# Mutating a nanobody against aspartate racemase

The target was aspartate racemase from *Liquorilactobacillus vini*.

Target sequence: MKKLGLIGGMGPVSTIDYYQKLVVGFQQDHPQSCPPIVIDSLDVFELLKLEEQNDQAKLFRQLETSIENLTAAGAEYAALTANTPHMIFEELQAASPIPLVSILDPVGEAIKDHQQKKWHF

Starting nanobody, numbered sequentially along the chain: QVQLQESGGGLVQAGGSLRLSCAASGYFFELLAVGWYRQAPGKEREFVAAITPLGRTNYADSVKGRFTISRDNAKNTVYLQMNSLKPEDTAVYYCAAREPFSPGYSYWGQGTQVTVSS

Modelled complex:
Amino acid sequence: MKKLGLIGGMGPVSTIDYYQKLVVGFQQDHPQSCPPIVIDSLDVFELLKLEEQNDQAKLFRQLETSIENLTAAGAEYAALTANTPHMIFEELQAASPIPLVSILDPVGEAIKDHQQKKWHF
Amino acid sequence: QVQLQESGGGLVQAGGSLRLSCAASGYFFELLAVGWYRQAPGKEREFVAAITPLGRTNYADSVKGRFTISRDNAKNTVYLQMNSLKPEDTAVYYCAAREPFSPGYSYWGQGTQVTVSS
Repeated sequence: MKKLGLIGGMGPVSTIDYYQKLVVGFQQDHPQSCPPIVIDSLDVFELLKLEEQNDQAKLFRQLETSIENLTAAGAEYAALTANTPHMIFEELQAASPIPLVSILDPVGEAIKDHQQKKWHF
Repeated sequence: QVQLQESGGGLVQAGGSLRLSCAASGYFFELLAVGWYRQAPGKEREFVAAITPLGRTNYADSVKGRFTISRDNAKNTVYLQMNSLKPEDTAVYYCAAREPFSPGYSYWGQGTQVTVSS
């Protein structure tokens, strides 16, 4: 079973929710077993400061460092627990030594602009 | 779990003011972005205003200069001060919350009615 790395802390509530869903979903197909998961929990306030400063390079570097940490911890693929603009996801995937999975916003305000280059609230 | 409760709605004459409150229960309020949305009968729900955990604000063009969003983390509450109200502002106002980078969940209140008479 491949070890999943979660790029988490963006923010903590959604990370907890994703972890719970992953465990519950795994147990439906694998009774009496838990999935191998590692979580790298980032500081959402630091990321918000970088976004407010329009410092997309440093924000991107935080995500790259998280992937490096997860890979070093044995993760074989990774997921962001955040709504990720299309351009950022593609750049991260190109820089990542492990496959990334994308998560879409389930509240119906999905990112529609494939040219989006920064995070929105 | 986060639960949201709006208050402060009512009937007001055009040109008047109201202050809406959104009280949050649960943990993590300081981590949440909070917004106000409104829905008039027969229309789609529309964005009104939002405030991030760091206090950055954003407003719909239709309310800029008339509405002010603020937060009091000690009271787990977000306020919407609505000035110079117009009949067009008549709607059910909803408080909503989410983590700023969250892929998923918004928490919603039940709504409070604002009616602006001419």

All structures and binding changes described here were computed, not measured in the laboratory.

## The CDR3 core and its flanks

The first design carried R56→S in CDR2 and E99→D in CDR3. R56 had formed a salt bridge with target E51 and touched E52, while E99 had hydrogen-bonded to target V13 and S14. The predicted outcome for binding was an improvement, and this design became the current lead. In a shifted pose, S56 hydrogen-bonded to target E52, and D99 to the backbone of target G11, V13 and S14. The shorter acid may have fitted those backbone amides better, although neither mutation was tested alone.

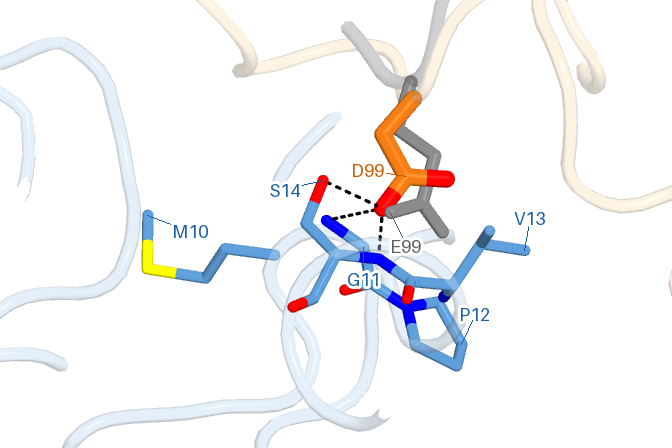
E99→D beside target G11, V13 and S14, with the old side chain gray, the new one orange and target residues blue. These views use one predicted model apiece and draw its polar contacts as dashes; the text counts only contacts that most of the models share.

The next design combined L31→F and F101→M. L31 had rested on target P12 and F45, and F101 among target M10, V44, L47, L48, W119 and F121. This binder roughly matched the current lead in predicted binding and was not adopted. F31 kept the same partners, while M101 retained target M10, L47 and L48 and a backbone hydrogen bond to N83. A long, flexible hydrophobic side chain could apparently stand in for the ring.

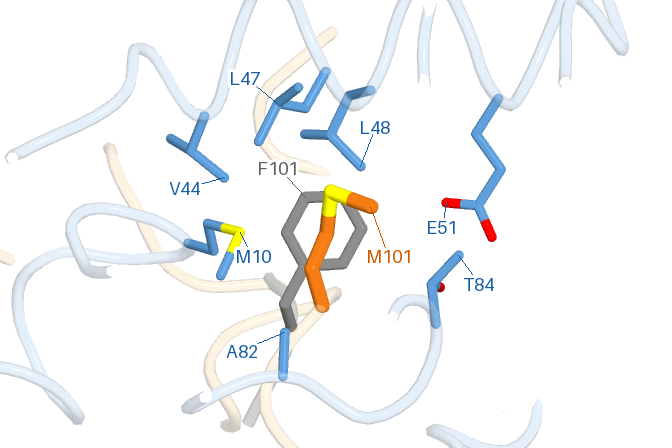
F101→M among target M10, V44, L47 and L48.

F101→Q made that same position polar, while P103→G removed a proline that had lain against target N83. The binding outlook was strongly negative, and both mutations were dropped. The nanobody could not be placed reliably on the target. Lost hydrophobic contact and a looser CDR3 were both plausible causes.

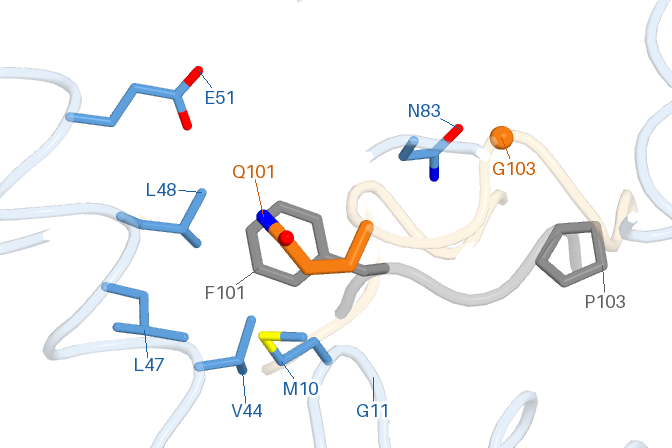
F101→Q and P103→G with target M10, V44, L47, L48 and N83.

L31→Y changed the CDR1 contact with target P12 and F45, and S102→H replaced a CDR3 serine that had only grazed target M10, S14 and N83. By the model's reckoning, this variant was a stronger binder, and it became the current lead. Y31 kept the leucine's partners. H102 lay against target S14 and hydrogen-bonded to Y18 and D105, suggesting that its polar ring spanned a gap that serine could not.

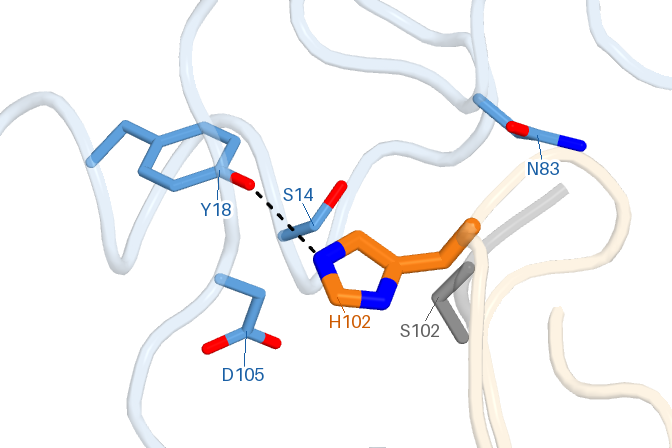
S102→H near target S14, Y18, N83 and D105.

## Along CDR3 and across to CDR2

Two mutations were then made late in CDR3, Y105→I and S106→A. Y105 had brushed target G108 and E109, and S106 had hydrogen-bonded to target D105. The predicted result was a steep decline in binding, so the current lead stood. Neither new residue held a steady contact, and the pose moved, separating binder F28, L32 and P53 from target I16, V13 and F45, respectively. The lost hydrogen bond or an altered loop shape may have been responsible.

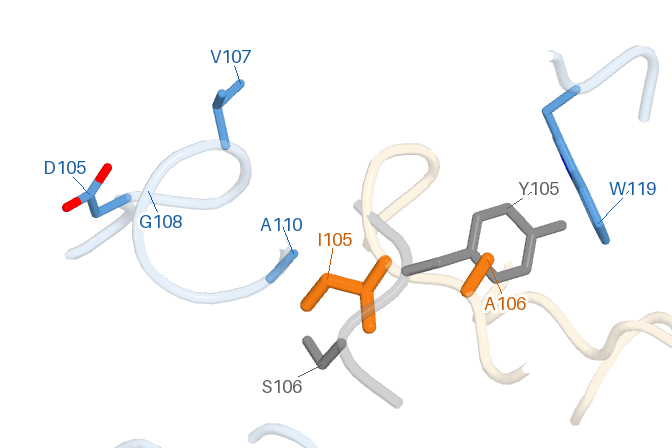
Y105→I and S106→A near target D105, V107 and G108.

Another design paired P53→L in CDR2 with Y107→R in CDR3. P53 had touched target F45 and L48, and Y107 had touched target V13. This binder was predicted to underperform the current lead and was set aside. L53 additionally reached target V44, but R107 found no lasting partner, and in the shifted pose binder D99 lost its hydrogen bond to target V13. These losses probably outweighed the added hydrophobic contact.

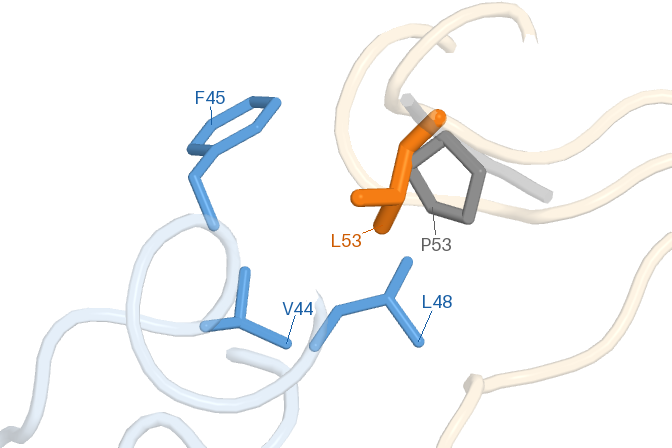
P53→L beside target V44, F45 and L48.

R98→W replaced a CDR3 arginine that had leaned on target F121, while F101→D replaced the ring seated among target M10, V44, L47, L48 and W119. The outlook for binding was very poor, and neither was kept. No dependable pose emerged. The cost of putting a charge into a hydrophobic site was a likely reason, though the tryptophan may have contributed.

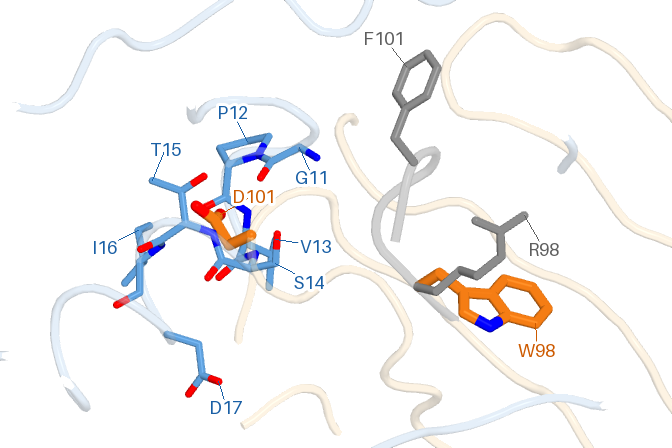
R98→W and F101→D laid onto the earlier design's pose, with target G11 through D17.

G104→E and Y105→F altered adjacent CDR3 residues. Both had lightly touched target E109, and Y105 had also skimmed target G108. The variant was computed to be a much weaker binder than the current lead and was discarded. E104 made only glancing contacts, F105 settled on target S14, and the altered pose drew binder D99 out of close contact with target M10 and G11. A change at the rim seemed to have disturbed the core.

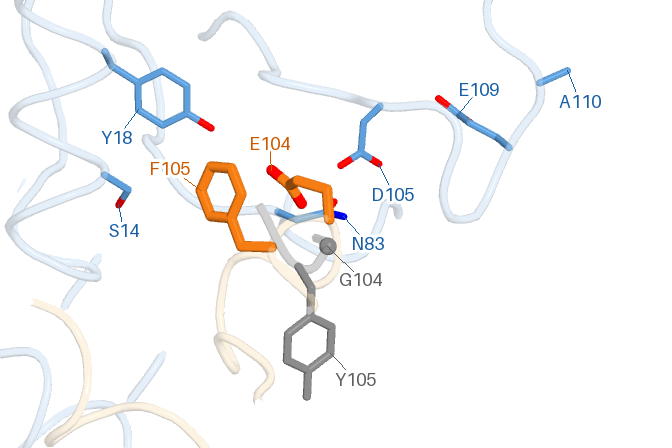
G104→E and Y105→F with target S14, Y18, N83, D105 and E109.

## CDR2 and the target helix around E52

The binder next received T52→N in CDR2 and P103→V in CDR3. T52 had scarcely reached target E52, and P103 had rested on target N83. Predicted binding improved, making this design the current lead. The pose adjusted, with N52 hydrogen-bonding to target E52 and V103 adding a backbone hydrogen bond to target N83. Asparagine reaches farther than threonine, and valine has the backbone NH that proline lacks, so either could have helped.

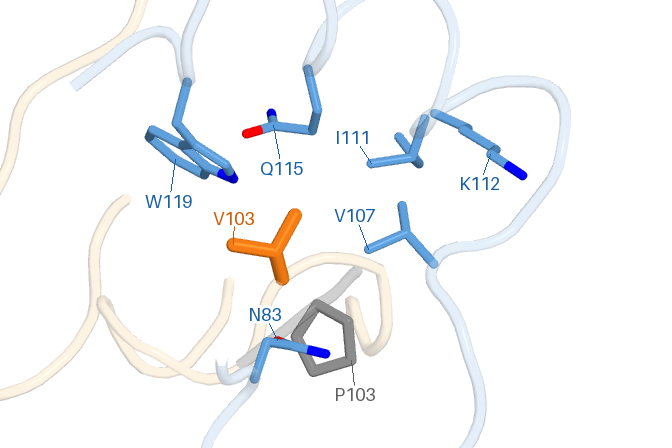
P103→V with target N83, V107 and I111.

A50→Q and L54→P both fell in CDR2. A50 had no consistent target partner, whereas L54 had lain across target F45, L48 and K49. This design fell far short of the current lead in modelled binding and was rejected. Q50 and P54 made only faint contacts, and as the pose moved, binder N52 and S56 lost their hydrogen bonds to target E52. Proline probably both removed a hydrophobic surface and distorted the loop.

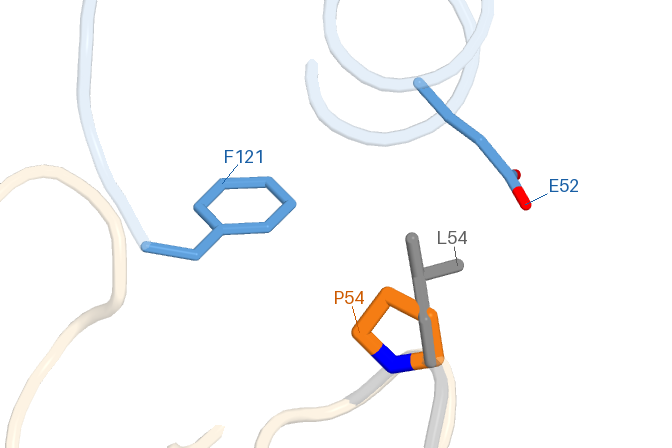
L54→P near target E52 and F121, with the old binder laid onto the new pose.

N52→S and S56→R exchanged the CDR2 residues that had hydrogen-bonded to target E52. The predicted effect on binding was sharply negative, and the current lead was retained. The pose shifted, leaving both new side chains only just in reach of that glutamate. Well-placed hydrogen bonds appeared to matter more here than an opposite charge.

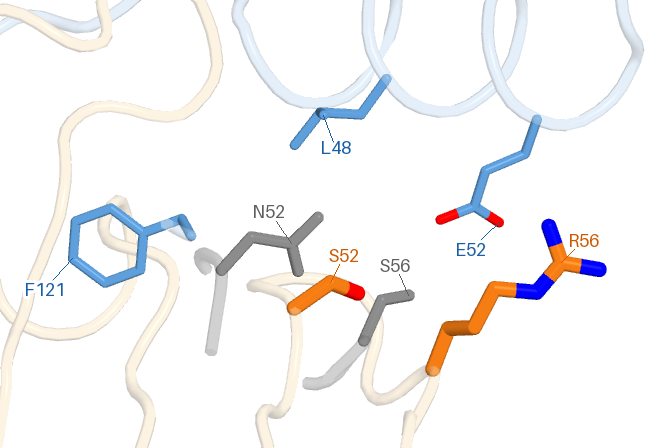
N52→S and S56→R beside target L48, E52 and F121.

## The CDR3 tip and CDR1

P100→M replaced a proline lying on target V44 and L48, and Y105→R replaced a tyrosine that by then had no steady target contact. The model rated this variant a far weaker binder, and it was not pursued. In a changed pose, M100 kept only target L48. R105 formed a salt bridge with target D17 but also sat near the positive K21. Charge repulsion or the loss of proline's rigidity could explain the result.

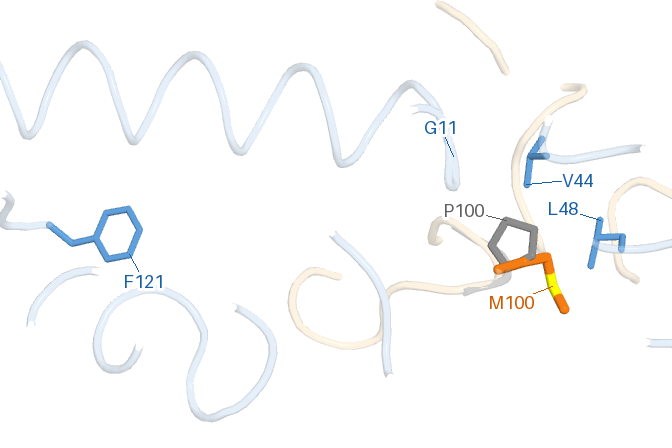
P100→M with target G11, V44, L48 and F121.

The following design introduced A33→T, at a CDR1 position then lacking a stable contact, and F101→L, where the ring had met target M10, V44, L47, L48 and E51. The computed outcome was a decline in binding, and neither mutation was carried forward. L101 touched only target M10 and L47, and a pose shift cost binder D99 its hydrogen bond to target V13. Leucine may have lacked the reach of phenylalanine or methionine.

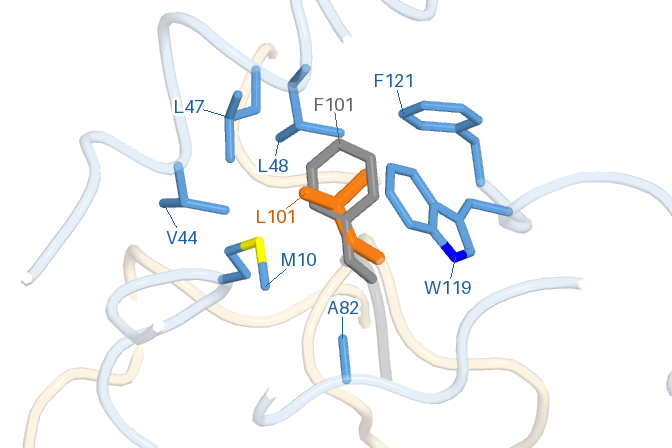
F101→L among target M10, V44, L47 and L48.

E30→V in CDR1 was combined with a return to G104→E. E30 had grazed target F45, and G104 had no regular partner. This binder outperformed the current lead in predicted binding and replaced it. V30 still only grazed target F45, and E104 made no steady contact, so their own contacts did not explain the gain. The pose did shift, bringing binder F101 against target W119 and letting binder H102 hydrogen-bond to the backbone of target T81.

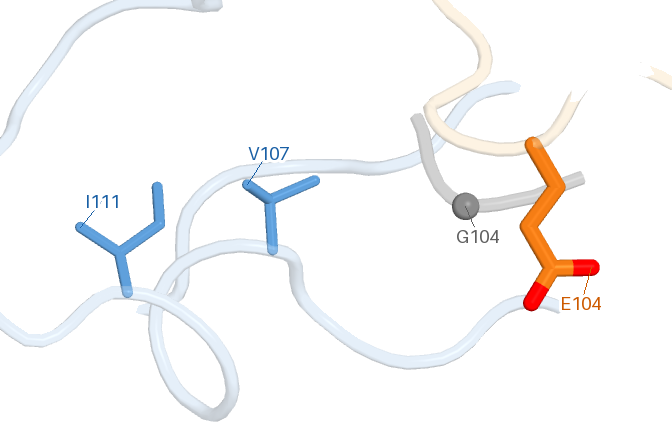
G104→E with target V107 and I111.

A33→V enlarged a residue with no persistent target contact, and V103→W enlarged one that had touched target N83 and V107. The binding outlook was positive, and this design became the current lead. V33 remained unengaged. W103 kept the backbone hydrogen bond to target N83 and spread over T84, P85 and E109. Its broad ring was a plausible source of the gain, although an indirect effect of V33 could not be excluded.

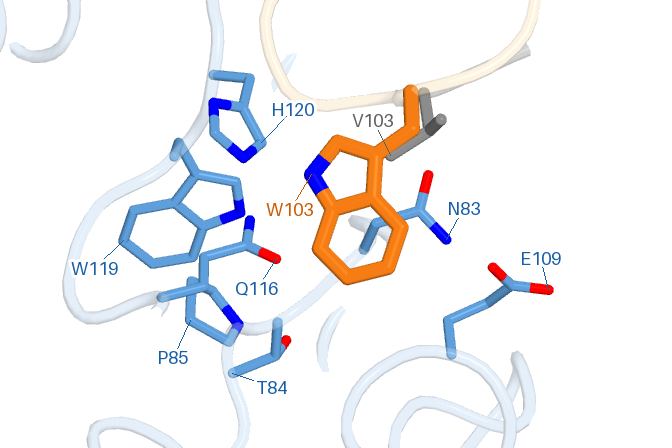
V103→W beside target N83, T84, P85 and E109.

P100→L and W103→T replaced the proline on target V44 and L48 and the tryptophan on target N83, T84, P85 and E109. By the model's estimate, the variant bound much more weakly, so the current lead stayed. L100 kept the proline's partners and added a backbone hydrogen bond with target G11. T103 hydrogen-bonded to target N83 and touched H120, but lost T84, P85 and E109. The added hydrogen bonds apparently could not make up for lost ring surface or loop stiffness.

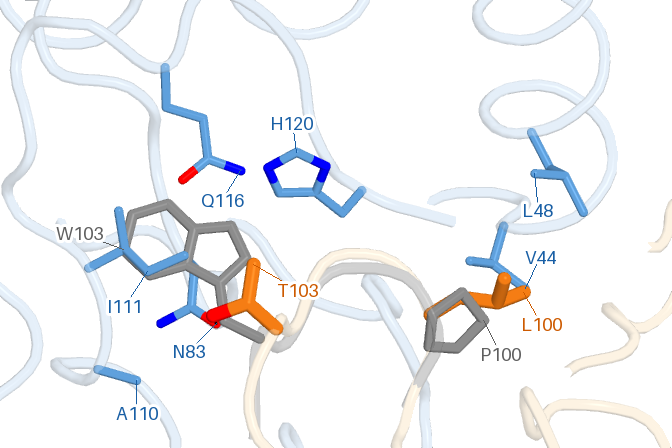
P100→L and W103→T with target V44, L48, N83 and H120.

## The interface as a whole

The best design carried E30→V, L31→Y, A33→V, T52→N, R56→S, E99→D, S102→H, P103→W (by way of valine) and G104→E. It was predicted to bind far better than the starting nanobody, and its interface was modelled with confidence.

Final sequence: QVQLQESGGGLVQAGGSLRLSCAASGYFFVYLVVGWYRQAPGKEREFVAAINPLGSTNYADSVKGRFTISRDNAKNTVYLQMNSLKPEDTAVYYCAARDPFHWEYSYWGQGTQVTVSS

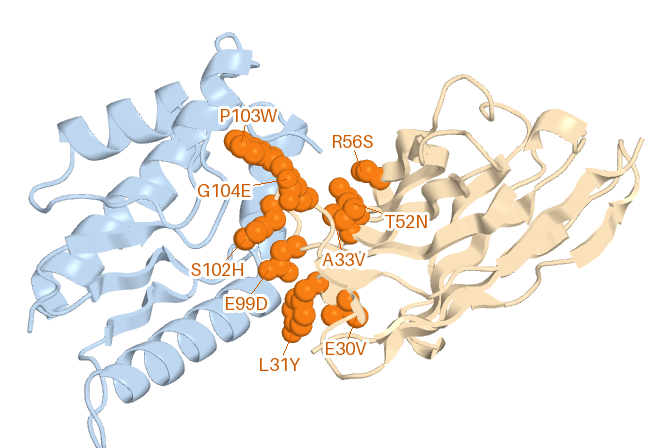
The final complex, with the target pale blue, the binder pale orange and side chains that differ from the start as orange spheres.

Because every design changed two residues, preferences at single positions remained inferences. The predictions favored an interface carried by CDR3: a short acid at 99 facing the backbone of target G11, V13 and S14, proline at 100, and phenylalanine at 101 among target M10, V44, L47 and L48, with methionine apparently tolerated. They also favored histidine at 102 and a broad aromatic ring at 103 over target N83 to P85.

In CDR2, they favored neutral hydrogen-bond donors at 52 and 56 for target E52, with P53 and L54 against target F45 and L48. Binder F28, Y31, L32 and Y107 supplied aromatic and aliphatic cover around target P12 and V13.

The changes to avoid, by these predictions, were a polar, charged or shorter side chain at binder position 101, proline at 54, arginine at 56 and replacement of P100. Binder Y105 also seemed best left alone: it made little contact, yet every design that replaced it was predicted to bind far more weakly.